Recognition of a DUF982 domain by an antibody Fv

The target is a DUF982 domain-containing protein from Pseudomonadota. Its site is largely helical, with the nonpolar Trp, Leu and Val side chains lying among charged ones, and flanking loops add further surface.

Target sequence: MADRPFRNPLLAKLDETSHYTIRSAWEGLEYLLRYWRGVENTSYRLAVHLCRDAVDGWTPPERAREALRRALDAAGLSIPNP

Starting binder: VH: QVQLQESGPGLVKPSETLSLTCTVSGGSINLKYEYLGWIRQPPGKGLEWIGSIDQDGRTLYNPSLKSRVTISVDTSKNQFSLKMNSMTAADTAVYYCARDELPFGLKNRSGFSGLFEYWGQGTLVTVSS VL: QSALTQPPSVSGAPGQRVAISCTGSSANIGAGNAVHWYQQLPRTAPKLLIYGNNKRPSGVPDRFSGSQSGTSASLVITGLQPEDEADYFCQSPDKSLRAYVFGTGTKVTVL

Structure prediction before any mutation:
């Protein structure tokens, strides 16, 4: 029962003091649709569509992860690793 | 509660174009990216997914029907349209619209799409001379 | 010719157990895609019965259960009731077709 897991998680800001550890395309889609506080621009829309496609099983989860990472970075919502 | 209502003609002549509308009311804050799907059922037979669209206009079509189907959205009216060209007797069916549901929540971590939770009542379309 | 195949009919007496198979392939159920189940009472629209292989929406009795293994899924009805007489459809995404595919359907008859 896989949620389309990423090989490595992404960390995304929820607010100033908390974050969401995104471990799968499903969690990526949840973050994008429920917790997103950035602009809903082209990179956001691509991330939503690719996470949706990965959940549907017709796009590799790693492709969705990369789109999500780019959307998070562009919105200033990523938490980088050292 | 999400409510869906199909509307359109009940009778279509062979070779003509079917045009149906689904009006969606109520629903979650995620309506924009949840799919509205069109599904049909010939009398006494099974269900066939025709295609889906979200409010962003992104479409997905059954490849066996794609050459003659167009699904569109009018976001100002919260209405979704199905057009199907070149209708034949084999296209006689009850046509449903249905909306997928993305069951988010921390307790519901399993991700499942293609889930049609809300269905319209359906509308019978008969293709007859 | 559907990518998801079900027996055309199953039957049981009230109180008995019936099982409905949904046989898929590596392109759908075998790719880890979820299986959903719909109940269709006569002359009504389908109603969601089981989602995500084994989860019940609110209002669905626990005598309905679903499972998935390999390229197949199963819906089990225990304690069969007369009101369970209906058509049942499985459904899953198929990555080869890039489509949501419904199973061929199973009529459950309560004897």
């Amino acid at each position: 029962m896989a949620d389309r897991p990423f090989r490595n998680p992404l960390l995304a800001k929820l607010d100033e003091t908390s974050h969401y550890t995104i471990r799968s395309a499903w969690e990526g889609l949840e973050y994008l649709l429920r917790y997103w506080r950035g602009v809903e621009n082209t990179s956001y829309r691509l991330a939503v569509h690719l996470c949706r496609d990965a959940v549907d099983g017709w796009t590799p989860p790693e492709r969705a992860r990369e789109a999500l990472r780019r959307a998070l970075d562009a919105a200033g919502l990523s938490i980088p690793n050292p | 509660q999400v409510q869906l209502q199909e509307s359109g003609p009940g009778l279509v002549k062979p070779s003509e174009t079917l045009s149906l509308t689904c009006t969606v009311s109520g629903g979650s804050i995620n309506l924009k990216y949840e799919y509205l799907g069109w599904i049909r059922q010939p009398p006494g037979k099974g269900l066939e997914w025709i295609g889906s669209i979200d409010q962003d206009g992104r479409t997905l079509y059954n490849p066996s029907l794609k050459s003659r189907v167009t699904i569109s959205v009018d976001t100002s009216k919260n209405q979704f349209s199905l057009k199907m060209n070149s209708m034949t007797a084999a296209d006689t069916a009850v046509y449903y619209c249905a909306r997928d549901e993305l069951p988010f929540g921390l307790k519901n971590r399993s991700g499942f799409s293609g889930l049609f939770e809300y269905w319209g009542q359906g509308t019978l379309v008969t293709v007859s001379s | 010719q559907s990518a998801l195949t079900q027996p055309p009919s199953v039957s049981g007496a009230p109180g008995q157990r019936v099982a409905i198979s949904c046989t898929g392939s590596s392109a759908n159920i075998g790719a880890g895609n979820a299986v959903h189940w719909y109940q269709q009472l006569p002359r009504t629209a389908p109603k969601l019965l089981i989602y995500g292989n084994n989860k019940r929406p609110s209002g669905v009795p626990d005598r309905f259960s679903g499972s998935q293994s390999g390229t197949s899924a199963s819906l089990v009805i225990t304690g069969l009731q007369p009101e369970d007489e209906a058509d049942y459809f499985c459904q899953s995404p198929d990555k080869s077709l890039r489509a949501y595919v419904f199973g061929t359907g199973t009529k459950v008859t309560v004897l």

All structures and effects on binding described here come from a prediction model, not from laboratory tests. Binder residues are marked HC (heavy chain) or LC (light chain), and unmarked residues belong to the target. Numbering runs sequentially along each chain and follows no antibody scheme. Each round is compared with the working design, the best so far, which is initially the starting binder.

The first round changes HC Arg58 to Gln, HC Asn108 to Phe and HC Ser113 to Lys. For this binder, the set is predicted to hinder binding severely. HC Arg58, in CDR-H2, had a salt bridge to Asp53, and HC Ser113, in CDR-H3, a hydrogen bond to Asp56. The variant cannot be placed reliably, but lost charge pairing and a long lysine crowded beside Arg52 are plausible causes.

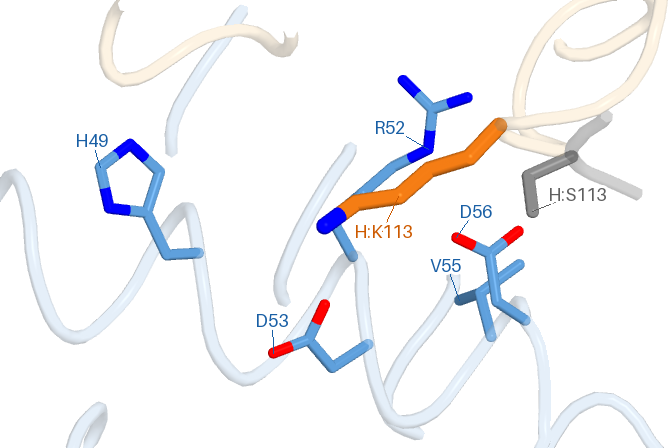
HC Ser113 to Lys, overlaid on the earlier pose near Arg52 and Asp56, with the old side chain gray, the new one orange and target residues blue. In every panel, a dashed line is a polar contact in that particular model; some don't hold up in repeat predictions, and the text doesn't count them.

Round two changes HC Tyr35 to Asn, HC Asp56 to Ser and LC Pro93 to Ile. With these in place, the binder is expected to hold the target far more loosely. The shorter HC side chains give up packing on Arg52 and Arg45, respectively, which apparently outweighs the new contact of LC Ile93 with Asp56.

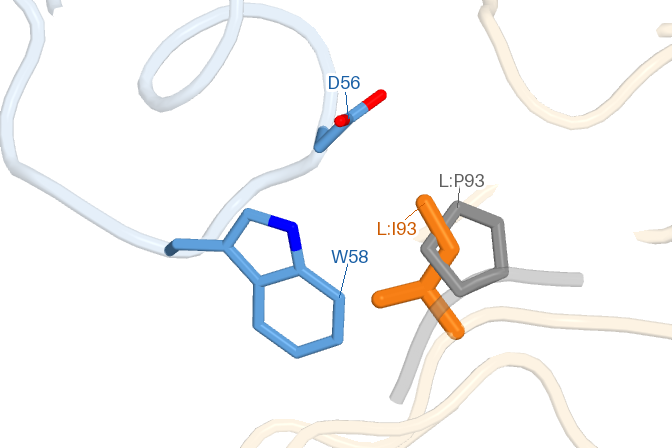
LC Pro93 to Ile, with Asp56 and Trp58.

Round three changes HC Asn30 to Thr, HC Tyr33 to His and LC Tyr100 to Phe. The variant is predicted to be strongly affinity-lowering. HC position 30 has no lasting contact either way. HC His33 no longer packs on Tyr44, and LC Phe100, lacking a hydroxyl, loses the hydrogen bond to Asp56. Either loss could contribute.

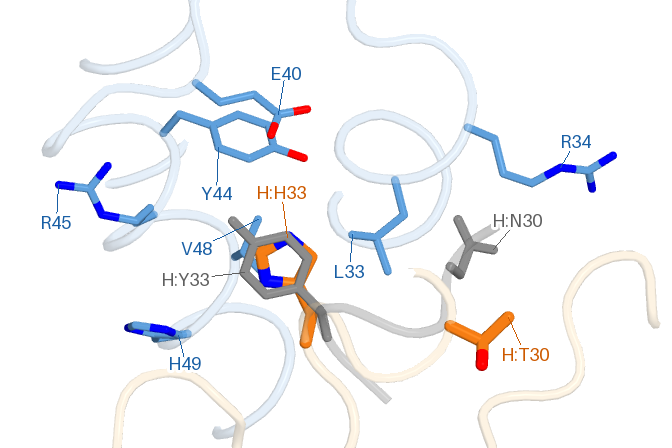
HC Tyr33 to His and HC Asn30 to Thr, with Leu33, Tyr44 and Val48.

Round four changes HC Phe104 to Tyr, HC Ser110 to Gly and LC Tyr100 to Glu. The modelled complex is much weaker than that of the working design. HC Phe104 had nestled among Trp26, Leu29, Glu30, Leu33 and Arg34. No dependable pose emerges, though a hydroxyl may fit that pocket poorly and LC Glu100 may repel Asp56.

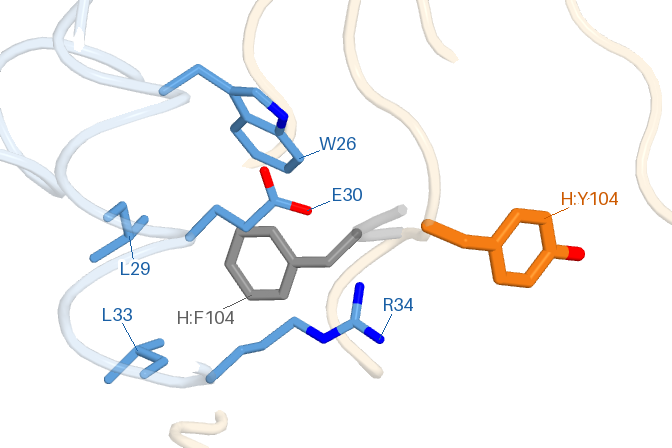
HC Phe104 to Tyr, overlaid on the earlier pose among Trp26, Leu29 and Leu33.

Round five changes HC Arg109 to Asn, HC Phe112 to Ile and LC Arg98 to Lys. Together they are predicted to help binding, and the variant becomes the working design. Both HC positions only graze the target before and after, while LC Lys98 stays on Trp58 but loses the salt bridge to Asp53. Elsewhere, HC Asp54 gains a hydrogen bond to His49 and HC Ser110 settles on Trp26, so the benefit may be indirect.

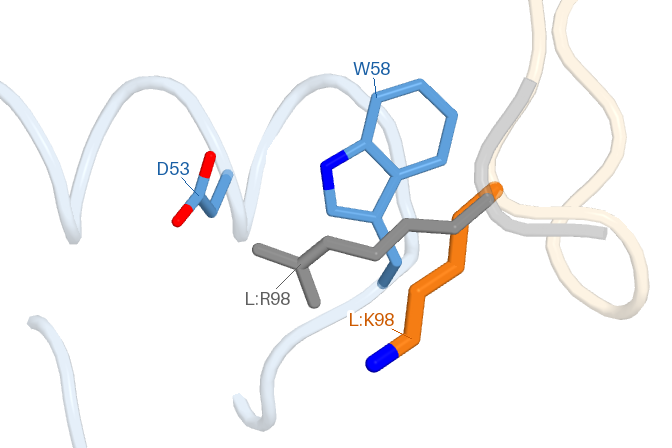
LC Arg98 to Lys, with Asp53 and Trp58.

Round six changes HC Tyr35 to Arg, HC Gln55 to Phe and HC Pro103 to Arg. The resulting binder is expected to bind more tightly, and all three replacements are carried forward. HC Arg35, in CDR-H1, forms a salt bridge to Asp56, despite the like charge of nearby Arg52. In CDR-H2, where the glutamine had no stable contact, HC Phe55 covers Tyr44, Arg45, Val48 and His49, although HC Tyr33 leaves Tyr44 and Val48. HC position 103 remains peripheral. The new ion pair and aromatic packing are the likely gains.

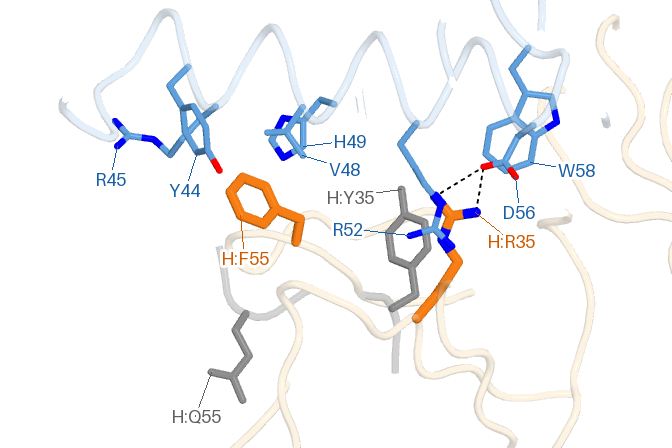
HC Tyr35 to Arg and HC Gln55 to Phe, with Tyr44, Val48, His49, Arg52 and Asp56.

Round seven changes HC Arg35 to Met, HC Gly111 to Ala and LC Tyr100 to Arg. The prediction classes this variant as affinity-lowering. Neutral HC Met35 forfeits the salt bridge to Asp56, and HC Asp100 loses its own to Arg52. LC Arg100 now pairs with Asp56 and HC Ala111 packs on Ala2 and Trp26, but these seem insufficient compensation.

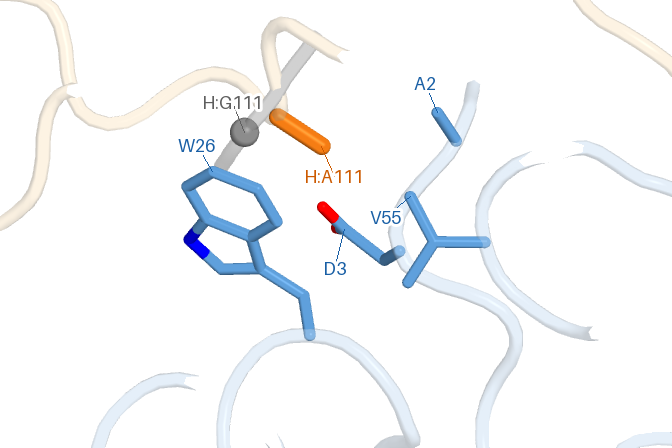
HC Gly111 to Ala, with Ala2, Asp3 and Trp26.

Round eight changes LC Asn33 to Gln and LC Pro93 to Lys. This complex is predicted to be tighter, and its binder becomes the working design. LC Gln33, in CDR-L1, trades a hydrogen bond with Arg4 for one with the backbone of Asp56. LC Lys93, in CDR-L3, packs on Asp56 and Trp58 as the proline did, and its positive charge may suit the acidic neighbor. HC Asp54 also gains a salt bridge to Arg52, while HC Phe55 loses Tyr44 and a hydrogen bond to His49.

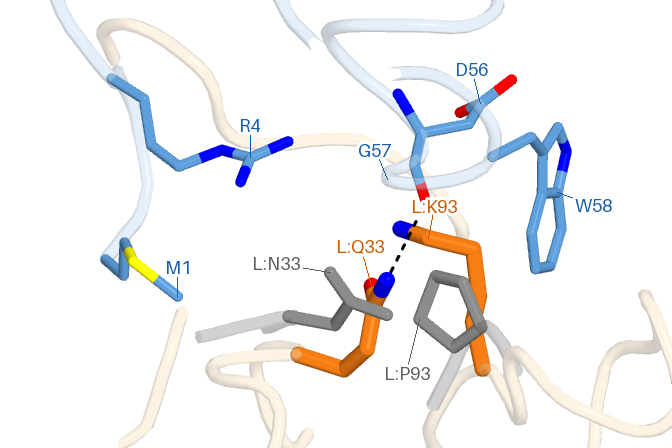
LC Pro93 to Lys and LC Asn33 to Gln, with Arg4, Asp56 and Trp58.

Round nine changes HC Asp54 to Glu, HC Ser110 to Phe and LC Lys93 to Asn. These replacements are expected to hinder binding. HC Glu54 keeps the charge but loses the salt bridge to Arg52, suggesting that length matters too. HC Phe110 retains Trp26 but not Asp3, and the shorter LC Asn93 scarcely reaches Asp56 and Trp58.

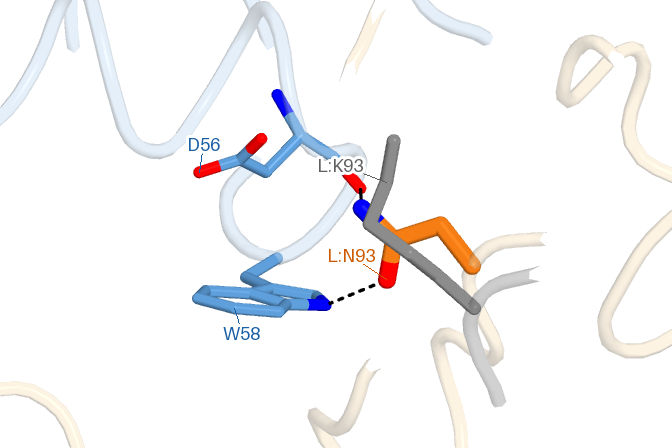
LC Lys93 to Asn, with Asp56 and Trp58.

Round ten changes HC Tyr33 to Phe, HC Phe55 to Gln and LC Lys95 to Ile. Once they are made, modelled binding is looser. HC Phe33 lacks the hydroxyl to hydrogen-bond with the Leu33 backbone, and HC Gln55 keeps only Val48 of the patch the ring covered. The link from HC Asp54 to Arg52 also goes. Packing of LC Ile95 on Gly57 apparently cannot offset this.

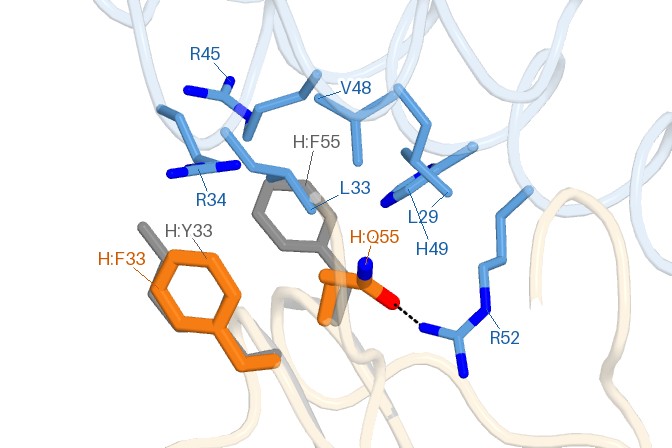
HC Phe55 to Gln and HC Tyr33 to Phe, with Leu33, Arg45, Val48 and His49.

Round eleven changes HC Asp54 to Val, HC Phe104 to Arg and HC Gly105 to Ala. The variant is predicted to lower affinity sharply. Its placement is uncertain, but valine cannot pair with Arg52, and arginine would bring a charge into the leucine-lined pocket beside Arg34.

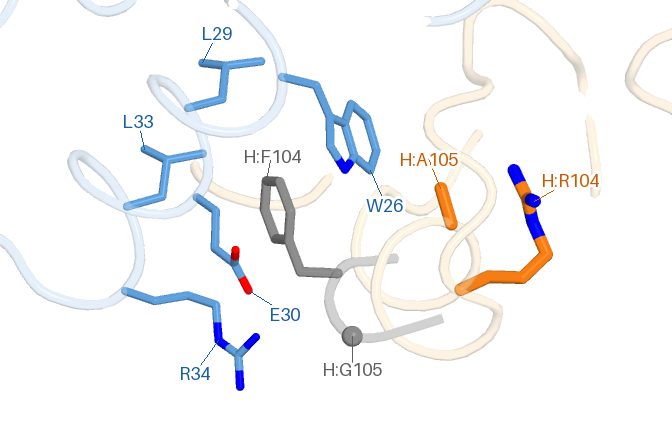
HC Phe104 to Arg and HC Gly105 to Ala, overlaid on the earlier pose near Trp26, Leu33 and Arg34.

Round twelve changes HC Gly57 to Glu, LC Gln33 to Leu and LC Lys98 to Arg. The complex is computed to be about as tight as that of the working design, which is retained. LC Arg98 regains the salt bridge to Asp53, while LC Leu33 loses the hydrogen bond to the Asp56 backbone, and the effects may cancel. HC position 57 stays clear of the target.

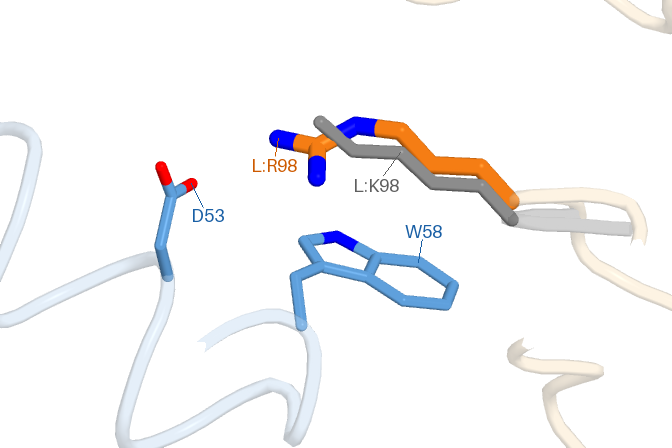
LC Lys98 to Arg, with Asp53 and Trp58.

Round thirteen changes LC Lys98 to Arg, LC Ala99 to Leu and LC Tyr100 to Ala. This combination is predicted to hinder binding. Here LC Arg98 forms no salt bridge and only brushes Trp58, as does LC Leu99, while LC Ala100 loses the tyrosine's light contact. That ring may support the loop, although the contacts do not establish this.

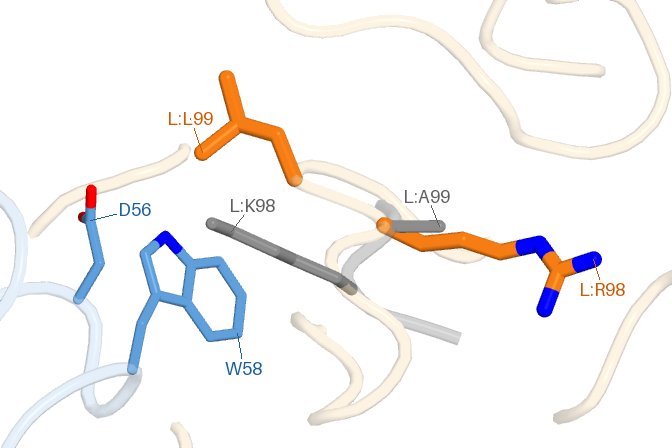
LC Lys98 to Arg and LC Ala99 to Leu near Asp56 and Trp58, with the old binder overlaid on the new pose.

Round fourteen changes HC Arg35 to His, LC Asp94 to Gly and LC Tyr100 to Ile. So altered, the binder is expected to bind much more loosely. HC His35, shorter and mostly neutral, loses the salt bridge to Asp56, and LC Ile100 falls out of contact. New bonds from the LC Gly94 backbone to Trp58 and from LC Lys98 to Asp53 do not appear to compensate.

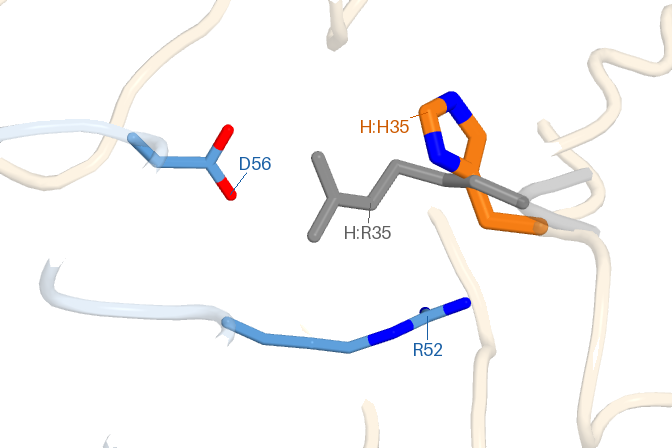
HC Arg35 to His, with Arg52 and Asp56.

Round fifteen changes HC Asp54 to Met and HC Gly111 to Asp. The pair is modelled as strongly affinity-lowering. No trustworthy pose is found, but methionine removes a counter-charge for Arg52, and the new aspartate could clash in charge with Asp3, which the glycine lay near.

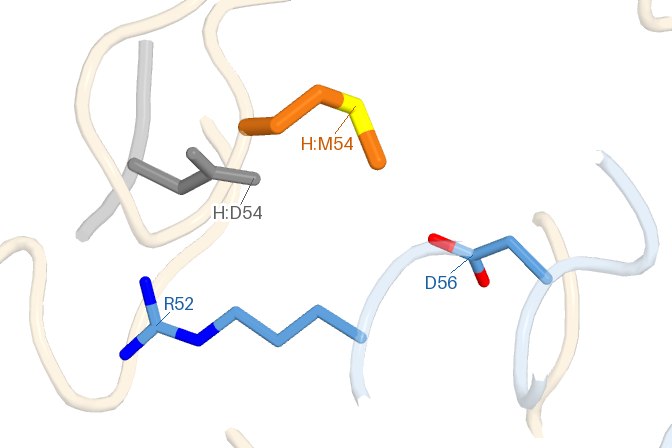
HC Asp54 to Met, with Arg52 and Asp56.

Round sixteen changes HC Tyr33 to Gln, HC Asp54 to Thr and HC Phe104 to Met. The predicted complex is less tight than that of the working design. HC Gln33 loses its hold on Leu33, and HC Thr54 leaves Arg52, though HC Asp100 pairs with it instead. HC Met104 keeps the pocket contacts except Arg34, so a flexible nonpolar chain seems able to fit there.

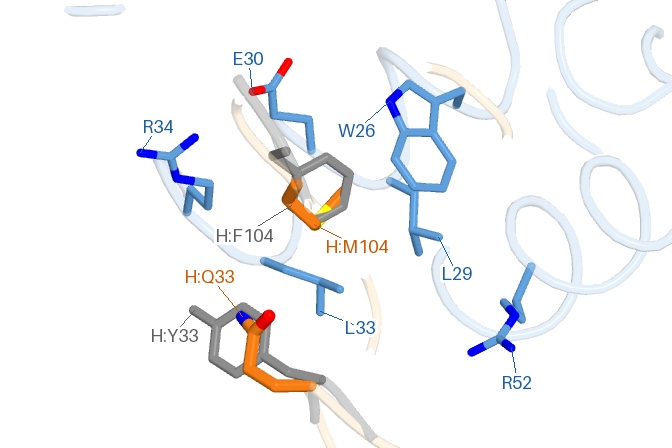
HC Phe104 to Met and HC Tyr33 to Gln, with Trp26, Leu29, Leu33 and Arg34.

The best design overall comes from round eight and carries the replacements of rounds five, six and eight. It is predicted to bind far better than the starting binder, with a confidently modelled interface.

Final binder: VH: QVQLQESGPGLVKPSETLSLTCTVSGGSINLKYERLGWIRQPPGKGLEWIGSIDFDGRTLYNPSLKSRVTISVDTSKNQFSLKMNSMTAADTAVYYCARDELRFGLKNNSGISGLFEYWGQGTLVTVSS VL: QSALTQPPSVSGAPGQRVAISCTGSSANIGAGQAVHWYQQLPRTAPKLLIYGNNKRPSGVPDRFSGSQSGTSASLVITGLQPEDEADYFCQSKDKSLKAYVFGTGTKVTVL

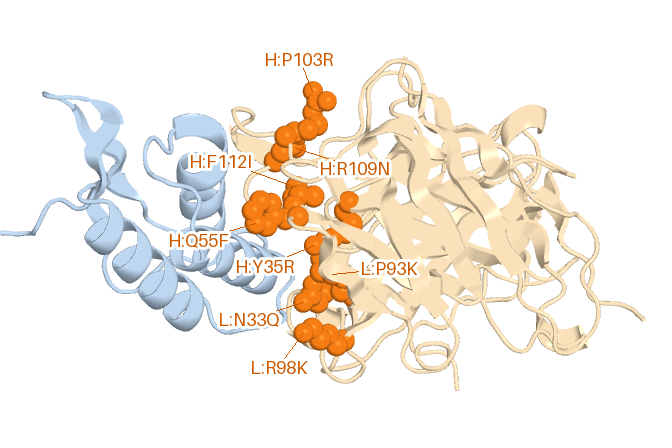
The whole final complex, with the target pale blue, the binder pale orange and side chains that differ from the start as orange spheres.

Because replacements always come in groups, preferences at single positions remain inferences. The predictions favor aromatic rings on the helical surface: HC Phe104 in the pocket of Trp26, Leu29 and Leu33, HC Phe55 over Val48 and His49, and HC Tyr33 with its hydroxyl at the Leu33 backbone. They also favor matched charges, with a long cation at HC position 35 for Asp56 and a short acid at HC position 54 for Arg52. HC Lys32, HC Asp56 and HC Arg58 extend this pattern to Glu40, Arg45 and Asp53, and HC Ser113 hydrogen-bonds to Asp56. Long basic side chains at LC positions 93 and 98 suit Trp58 and its acidic surroundings.

The predictions disfavor polar or charged groups at HC position 104, acids brought near Asp3 or Asp56, and removal of HC Arg35 or HC Asp54. They also argue for keeping LC Tyr100, since every variant replacing it fares worse, even where its direct contact is slight.